# Nanobody mutants against a RelE/ParE family toxin

The target is a type II toxin-antitoxin system RelE/ParE family toxin from Myxococcota.

Target sequence: MKRTLRVLPDAEAELQSAAMWYEEKRRGLGIEFVAVVDRAFQSVLENPEACPVWRPDRPYRKRLLKRFPYVVFFSVDAATVEIVAVAHAKRRPGYWLDRRR

Starting nanobody, numbered sequentially along the chain: QVQLQESGGGLVQPGGSLRLSCIASGRTSSLNFIGWFRQVPGKERTFVSGISLNTDLTYYVNSVKGRFTISRDRAKNTVYLQMNSLKPEDTAVYYCAAVDLDEEAIYWGQGTQVTVSS

Predicted structure:
Amino acid sequence: MKRTLRVLPDAEAELQSAAMWYEEKRRGLGIEFVAVVDRAFQSVLENPEACPVWRPDRPYRKRLLKRFPYVVFFSVDAATVEIVAVAHAKRRPGYWLDRRR
Amino acid sequence: QVQLQESGGGLVQPGGSLRLSCIASGRTSSLNFIGWFRQVPGKERTFVSGISLNTDLTYYVNSVKGRFTISRDRAKNTVYLQMNSLKPEDTAVYYCAAVDLDEEAIYWGQGTQVTVSS
Repeated sequence: MKRTLRVLPDAEAELQSAAMWYEEKRRGLGIEFVAVVDRAFQSVLENPEACPVWRPDRPYRKRLLKRFPYVVFFSVDAATVEIVAVAHAKRRPGYWLDRRR
Repeated sequence: QVQLQESGGGLVQPGGSLRLSCIASGRTSSLNFIGWFRQVPGKERTFVSGISLNTDLTYYVNSVKGRFTISRDRAKNTVYLQMNSLKPEDTAVYYCAAVDLDEEAIYWGQGTQVTVSS
């Protein structure tokens, strides 16, 4: 448990946009969404290699959220878990691959 | 059961600062997230800022980024919202909310008034 968590700015923006959308649907649903995502981040930090590889030719793994149709995509090395997307399940696969910075 | 108590609201001029506090008491060890909402009369409550109690990640709506800072004191079970560079559009009742995912519960405080006017 020595890795740091890094959330890319575009992934953070996705998280905030989704949270605001849910909050508009029902008061409190947005903060439930954020809390579920945070629990997923903690789970990924604890055991990133338990999460399935997204594609064999790409260095990314995924974590599905249960209550919401979203997927957390991340990469991991010895020092860092990097969250590259908080993606709605219906979005085009790999749309986030251009997030090189 | 969890109780939340807000404090720190008041009247301030544009450009001024206020610091809100949210003290959590009761069965707080299972809480996952604490955040702030605000409500203008006649409109729905909207999210302002929040903090994960597990990872300390912080969250901000775009209109407050750079002006508001959320933090916590773990020993006191207290979450703070430092509000700088306040604008008239920040005028609202501010509510603290806490999430317990395992109990599927959201707890709300009673609110504290923030008024920004010349």

None of these binders has been made or tested, and all structures and binding effects are computed predictions.

## 1. Thr55→Val

Carrying Thr55→Val in CDR2, the binder is predicted to bind far better than the starting design. Threonine rests only against target Gln42. Valine keeps that contact, reaches Leu5 and Phe41, and hydrogen-bonds through its backbone to Asp38. Nearby, binder Asn54 gains hydrogen bonds to Asp38, and binder Asn32 meets target Ala35. Exchanging a hydroxyl for a methyl probably lets the loop settle against this hydrophobic patch. The mutant becomes the running best.

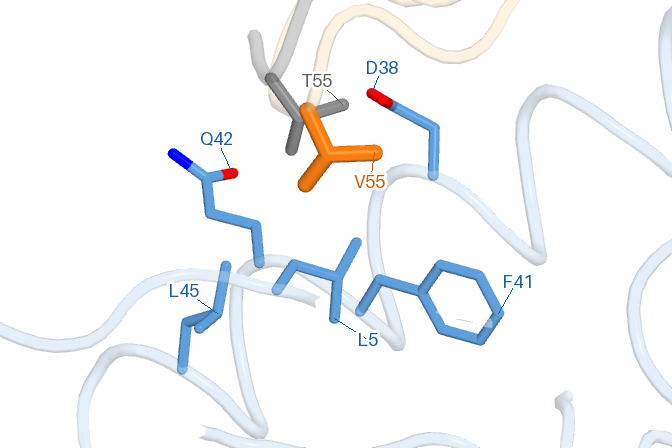
Thr55→Val beside target Leu5, Asp38, Phe41 and Gln42, with the old side chain gray, the new one orange and target residues blue. Dashes in these pictures mark polar contacts in a single prediction; the text goes by what most predictions agree on, which may be fewer bonds.

## 2. Ser52→Ala and Asp56→Gly

With Ser52→Ala and Asp56→Gly, both in CDR2, predicted binding gets better. Alanine stays against target Asp38 without serine's hydrogen bond, position 56 only grazes Asp38 before and after, and binder Asn54 loses its hydrogen bond to target Gln42. These contacts do not explain the gain. Removing a negative charge near Asp38 may help, but neither mutation is tested alone. Both are carried forward.

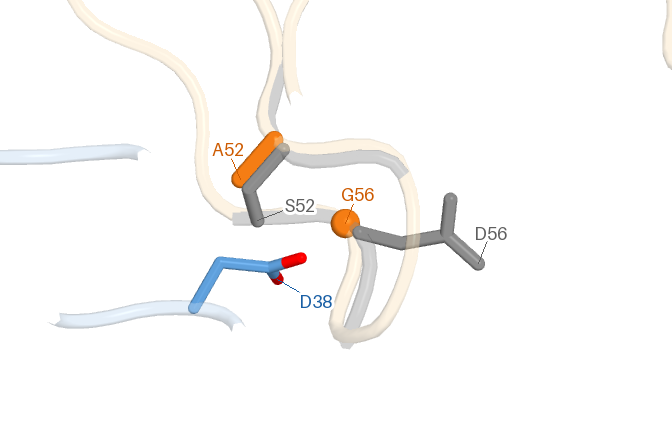
Ser52→Ala and Asp56→Gly near target Asp38.

## 3. Asn54→Asp and Leu101→Ile

The predicted outcome of Asn54→Asp in CDR2 and Leu101→Ile in CDR3 is a loss of binding. Aspartate gives up asparagine's side-chain hydrogen bond to target Asp38 and puts a like charge beside it. Isoleucine keeps leucine's contacts with target Ala35, Val36 and Arg39, though binder Ile106 leaves target Ile31. Repulsion is the likelier cause, but the pairing leaves that open. Neither mutation is kept.

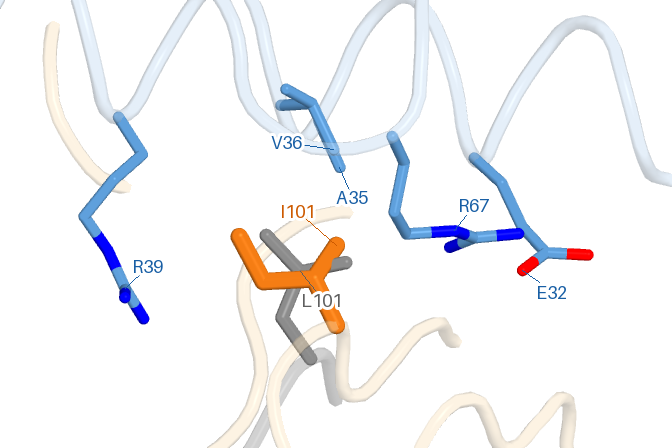
Leu101→Ile beside target Ala35, Val36 and Arg39.

## 4. Leu57→Tyr

In the Leu57→Tyr mutant, the binder's modelled hold on the target is weaker. In the running best, this CDR2 leucine lies against target Phe41. Tyrosine instead contacts Val7 and Glu12, hydrogen-bonding to the latter. An exposed hydrogen bond competes with water, and this one may not repay the cost of accommodating a larger ring. Leucine stays.

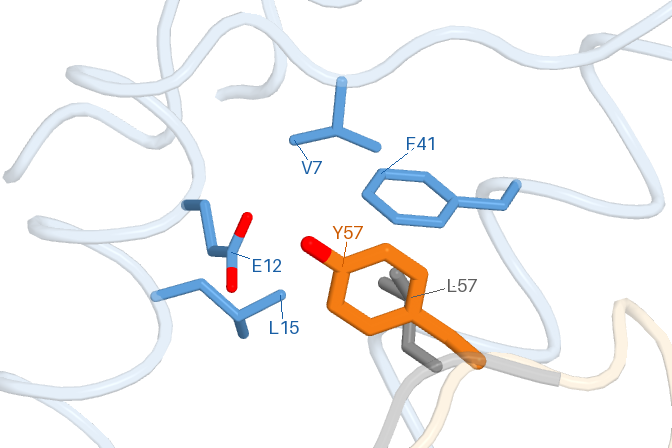
Leu57→Tyr among target Val7, Glu12, Leu15 and Phe41.

## 5. Asn54→Tyr

Carrying Asn54→Tyr, the binder is about level with the running best in predicted binding. Tyrosine keeps the backbone hydrogen bond to target Asp38 and the contact with Gln42. It loses asparagine's side-chain interactions with Asp38 but reaches Leu45, and these changes appear to cancel. The running best stands.

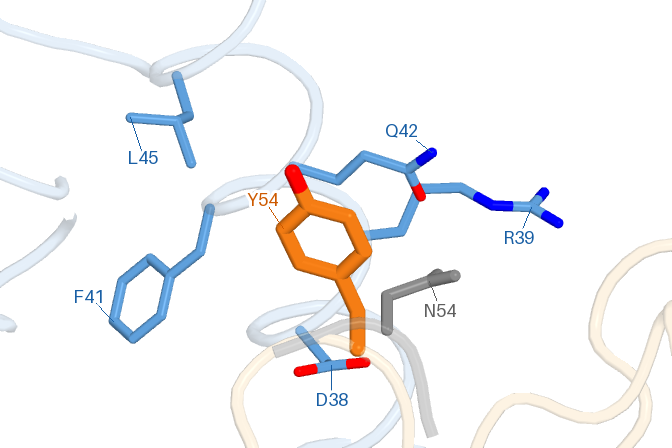
Asn54→Tyr near target Asp38, Gln42 and Leu45.

## 6. Asn54→Leu and Leu57→Thr

With Asn54→Leu and Leu57→Thr, predicted binding gets worse. Leu54 stays against target Asp38 and Gln42 and adds Arg39, but its side chain cannot hydrogen-bond. The shorter Thr57 leaves target Phe41 and finds no lasting partner. Either loss could be responsible, and the pair is dropped.

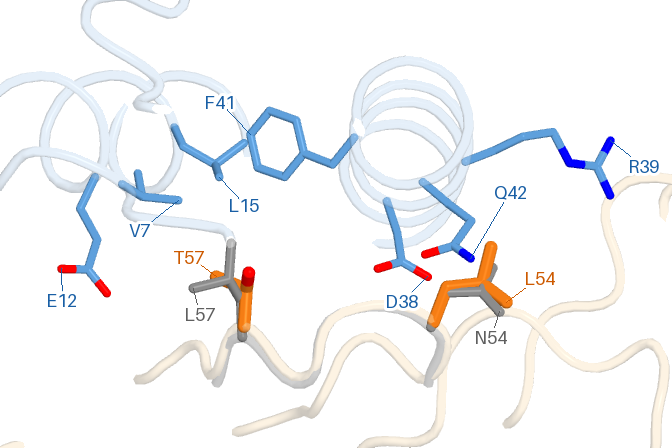
Asn54→Leu and Leu57→Thr with target Asp38, Arg39, Phe41 and Gln42.

## 7. Tyr59→His

The outcome of Tyr59→His in CDR2 is no real change in predicted binding. Tyrosine spans target Leu15, Gln16 and Val34. The smaller histidine ring retains Leu15 and Val34, suggesting that the Gln16 contact is dispensable here. Tyrosine remains in the running best.

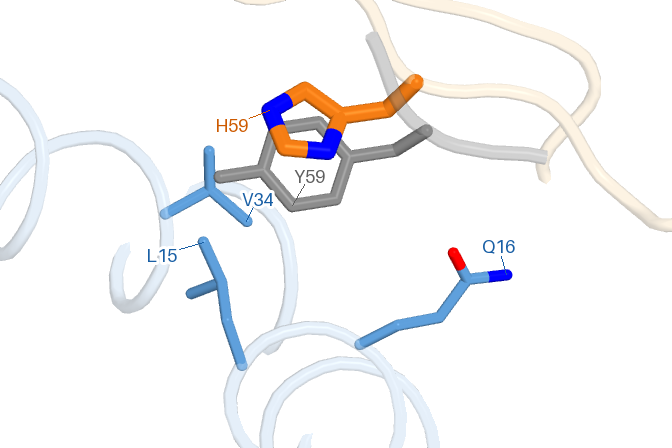
Tyr59→His facing target Leu15, Gln16 and Val34.

## 8. Ala52→Leu

In the Ala52→Leu mutant, the predicted hold is far weaker. Leucine adds target Val34 to alanine's contact with Asp38, but the effects spread. Binder Tyr59 loses Val34, while the framework residues Phe37 and Phe47 lose target Arg27 and Ile31, respectively. The bulkier side chain probably acts as a wedge where the binder sits close to the target helix. Alanine is retained.

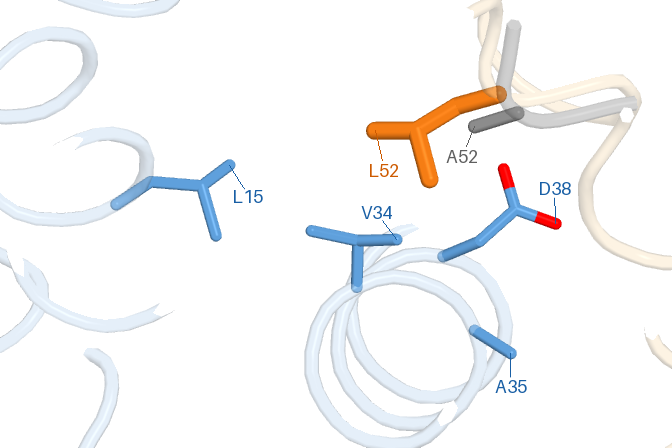
Ala52→Leu against target Val34 and Asp38.

## 9. Asn32→Tyr

Carrying Asn32→Tyr in CDR1, the binder is essentially unchanged in predicted binding. Asparagine touches target Ala35, and tyrosine extends to Asp38 and Arg39 as well. Binder Phe33 also gains Ala35, while binder Trp108 loses target Arg27. Broader contact over charged surface seems to bring no net benefit, and the mutation is not adopted.

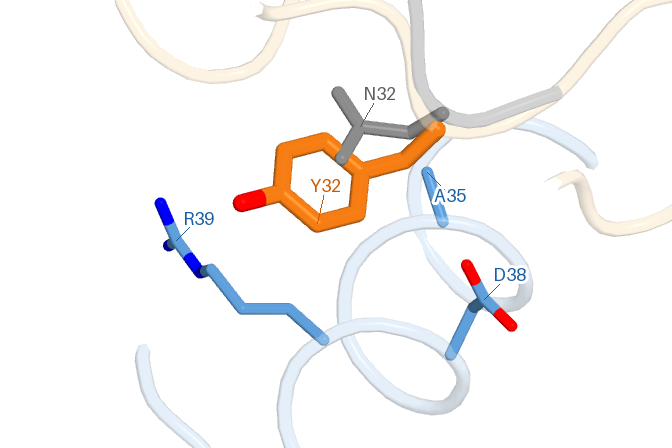
Asn32→Tyr beside target Ala35, Asp38 and Arg39.

## 10. Phe33→Met and Asp102→Gly

With Phe33→Met in CDR1 and Asp102→Gly in CDR3, modelled binding gets worse. Methionine keeps the ring's contacts with target Ile31 and Val34 and adds Ala35. Glycine abolishes the salt bridge to target Arg39. CDR2 picks up some contacts, but binder Asn32 and Val99 leave Ala35, and binder Tyr59 leaves target Leu15. The missing salt bridge is a plausible cause, though it cannot be separated from the loss of the ring. Both mutations are discarded.

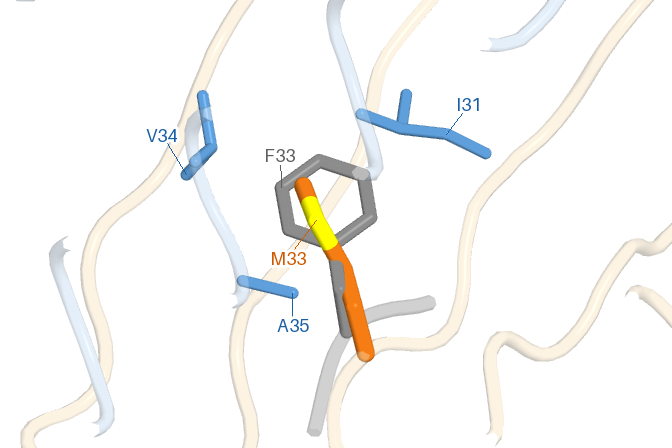
Phe33→Met against target Ile31, Val34 and Ala35.

## 11. Asn54→Phe

The predicted outcome of Asn54→Phe is a gain in binding. Phenylalanine gives up the side-chain hydrogen bond to target Asp38, keeps the backbone one, and lies across Phe41, Gln42 and Leu45. Binder Asn32 gains a hydrogen bond to target Arg39, and binder Leu57 shifts from Phe41 to Glu12. Tyrosine at 54 does not reach Phe41, so the ring without a hydroxyl may fit this hydrophobic patch more closely. This mutant is the new running best.

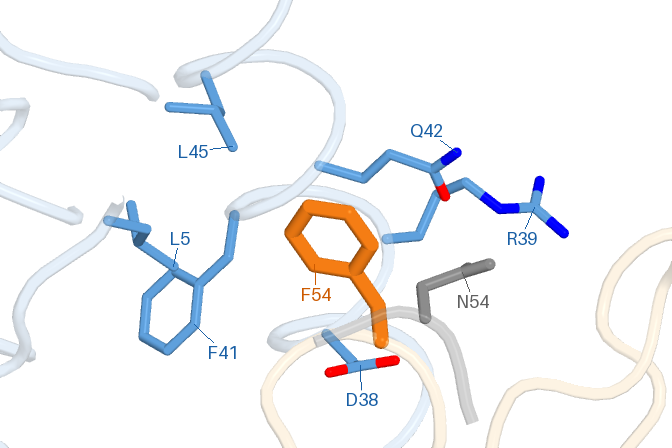
Asn54→Phe with target Asp38, Phe41, Gln42 and Leu45.

## 12. Leu57→Val

In the Leu57→Val mutant, the computed hold is weaker. Both side chains touch target Glu12. Binder Tyr59 gains target Ala19, but the Asn32 hydrogen bond to target Arg39 disappears, as does the contact of binder Ile106 with target Gly28. The local contacts offer little explanation. Since tyrosine also fares worse, leucine's size and shape may matter here, and it stays.

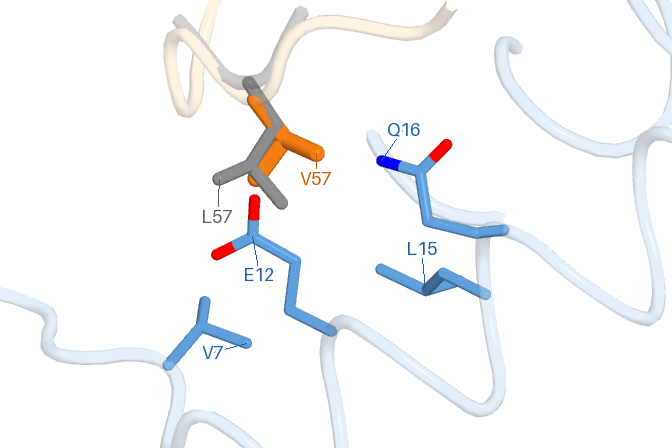
Leu57→Val near target Val7, Glu12 and Leu15.

## 13. Leu101→Tyr

Carrying Leu101→Tyr, the binder is predicted to bind about as well as the running best. Tyrosine keeps target Val36 and Arg39 but loses Ala35. The position evidently has room for a ring without profiting from it, so leucine remains.

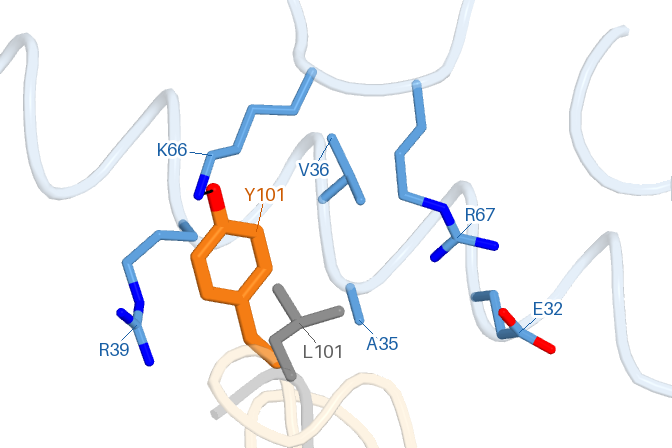
Leu101→Tyr near target Ala35, Val36 and Arg39.

## 14. Tyr59→Asn

With Tyr59→Asn, predicted binding stays about where it was. Asparagine trades the ring's contacts with target Leu15, Gln16 and Val34 for a hydrogen bond to Gln16. Binder Asn32 also gains a hydrogen bond to target Asp38 and closer contact with Arg39. These gains may offset the lost ring. The running best is unchanged.

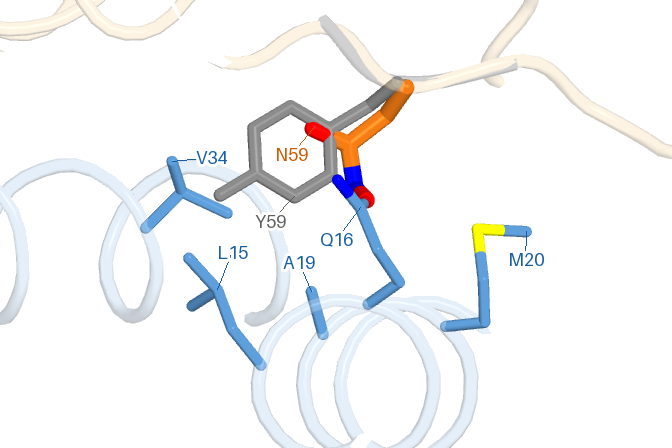
Tyr59→Asn facing target Leu15, Gln16 and Val34.

## 15. Leu101→Ser

The outcome of Leu101→Ser is no real change in modelled binding. Serine still touches target Ala35 and Val36 but falls short of Arg39. Binder Asn32 loses its hydrogen bond to Arg39, while binder Glu104 meets target Arg67. With both serine and tyrosine tolerated, position 101 seems to depend little on size. Serine is not carried forward.

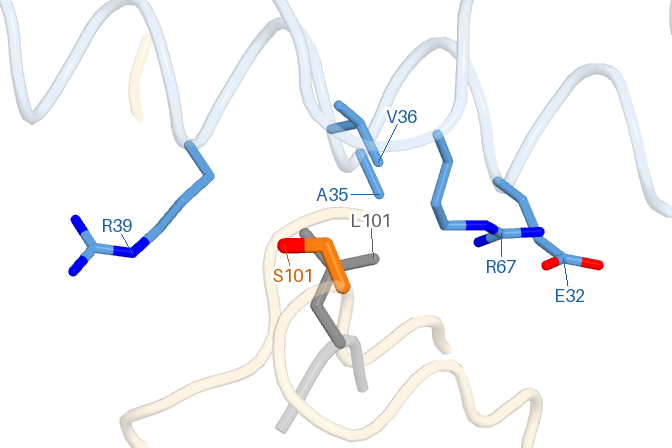
Leu101→Ser near target Ala35, Val36, Arg39 and Arg67.

## 16. Phe54→Leu and Val55→Phe

In the mutant with Phe54→Leu and Val55→Phe, the predicted hold is about the same. Leu54 withdraws from target Phe41 and Leu45, while Phe55 keeps valine's contacts with Leu5 and Phe41 and adds Gln42 and Leu45. Both backbone hydrogen bonds to target Asp38 persist, and binder Leu53 adds another. Binder Leu57 returns to Phe41, and the Asn32 bond to target Arg39 is lost. A ring at 55 can apparently cover the patch in place of one at 54. The running best stands.

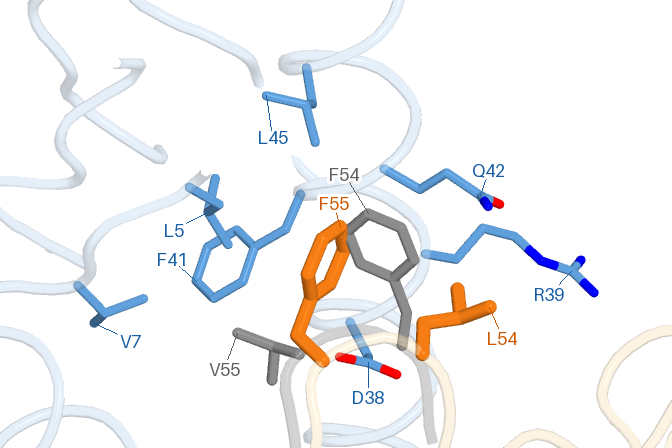
Phe54→Leu and Val55→Phe with target Leu5, Asp38, Phe41, Gln42 and Leu45.

## 17. Tyr59→Thr and Leu101→Gln

Carrying Tyr59→Thr and Leu101→Gln, the binder is predicted to bind less well than the running best. Threonine loses target Leu15 and Val34 and only brushes Gln16 and Met20. Glutamine keeps target Ala35 and Val36 but loses Arg39, as does the hydrogen bond from binder Asn32. Ser101 tolerates similar losses, which points toward Thr59, with neither a ring nor a hydrogen bond to Gln16. Neither mutation is isolated, however, and neither is kept.

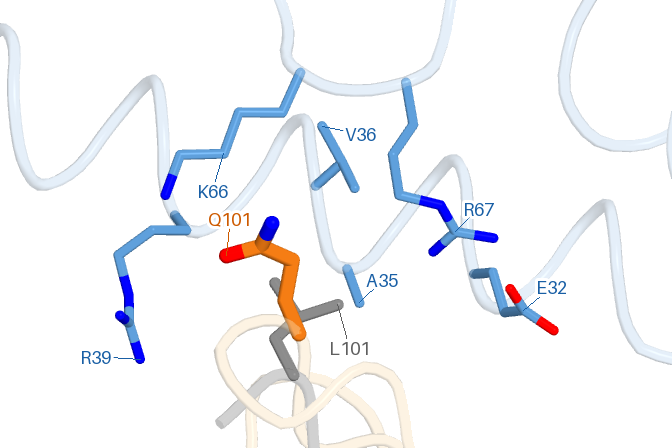
Leu101→Gln near target Ala35, Val36 and Arg39.

## The final design and what the target favors

The best design overall is mutant 11, which carries Ser52→Ala, Asn54→Phe, Thr55→Val and Asp56→Gly. It is predicted to bind far better than the start, with a confidently modelled interface.

Final sequence: QVQLQESGGGLVQPGGSLRLSCIASGRTSSLNFIGWFRQVPGKERTFVSGIALFVGLTYYVNSVKGRFTISRDRAKNTVYLQMNSLKPEDTAVYYCAAVDLDEEAIYWGQGTQVTVSS

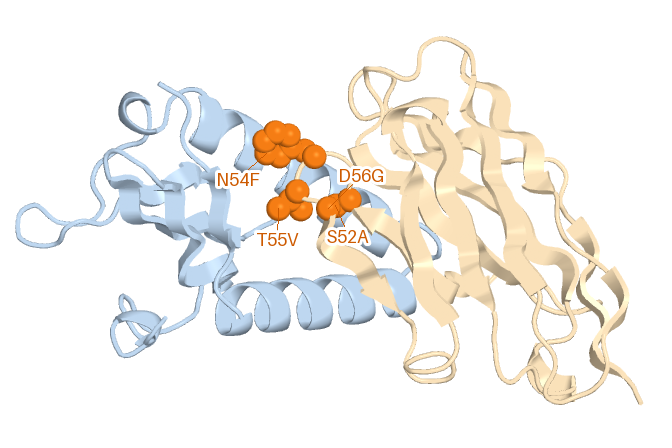
The final complex, with the target pale blue, the binder pale orange and side chains that differ from the start as orange spheres.

The predictions favor hydrophobic CDR2 side chains over target Leu5, Phe41 and Leu45. Phe54 with Val55 serves, as does Leu54 with Phe55, and both pairs hydrogen-bond to target Asp38 through the backbone. Close to Asp38, they favor the small, uncharged pair Ala52 and Gly56. Leucine is the best residue tried at 57.

Binder Phe33, Phe37, Phe47, Val99 and Ile106 form a hydrophobic face around target Ile31, and binder Asp102 pairs with target Arg39. These are reasonable to keep, though none is tested alone. Binder positions 32, 59 and 101 are more forgiving, with 59 accepting a ring or a hydrogen-bond partner for target Gln16.

Above all, the predictions argue against bulk at binder position 52, and they also disfavor tyrosine or valine at 57. On the weaker evidence of paired mutations, they discourage a negative charge beside target Asp38, removing the salt bridge to Arg39, and leaving position 57 or 59 with little to touch.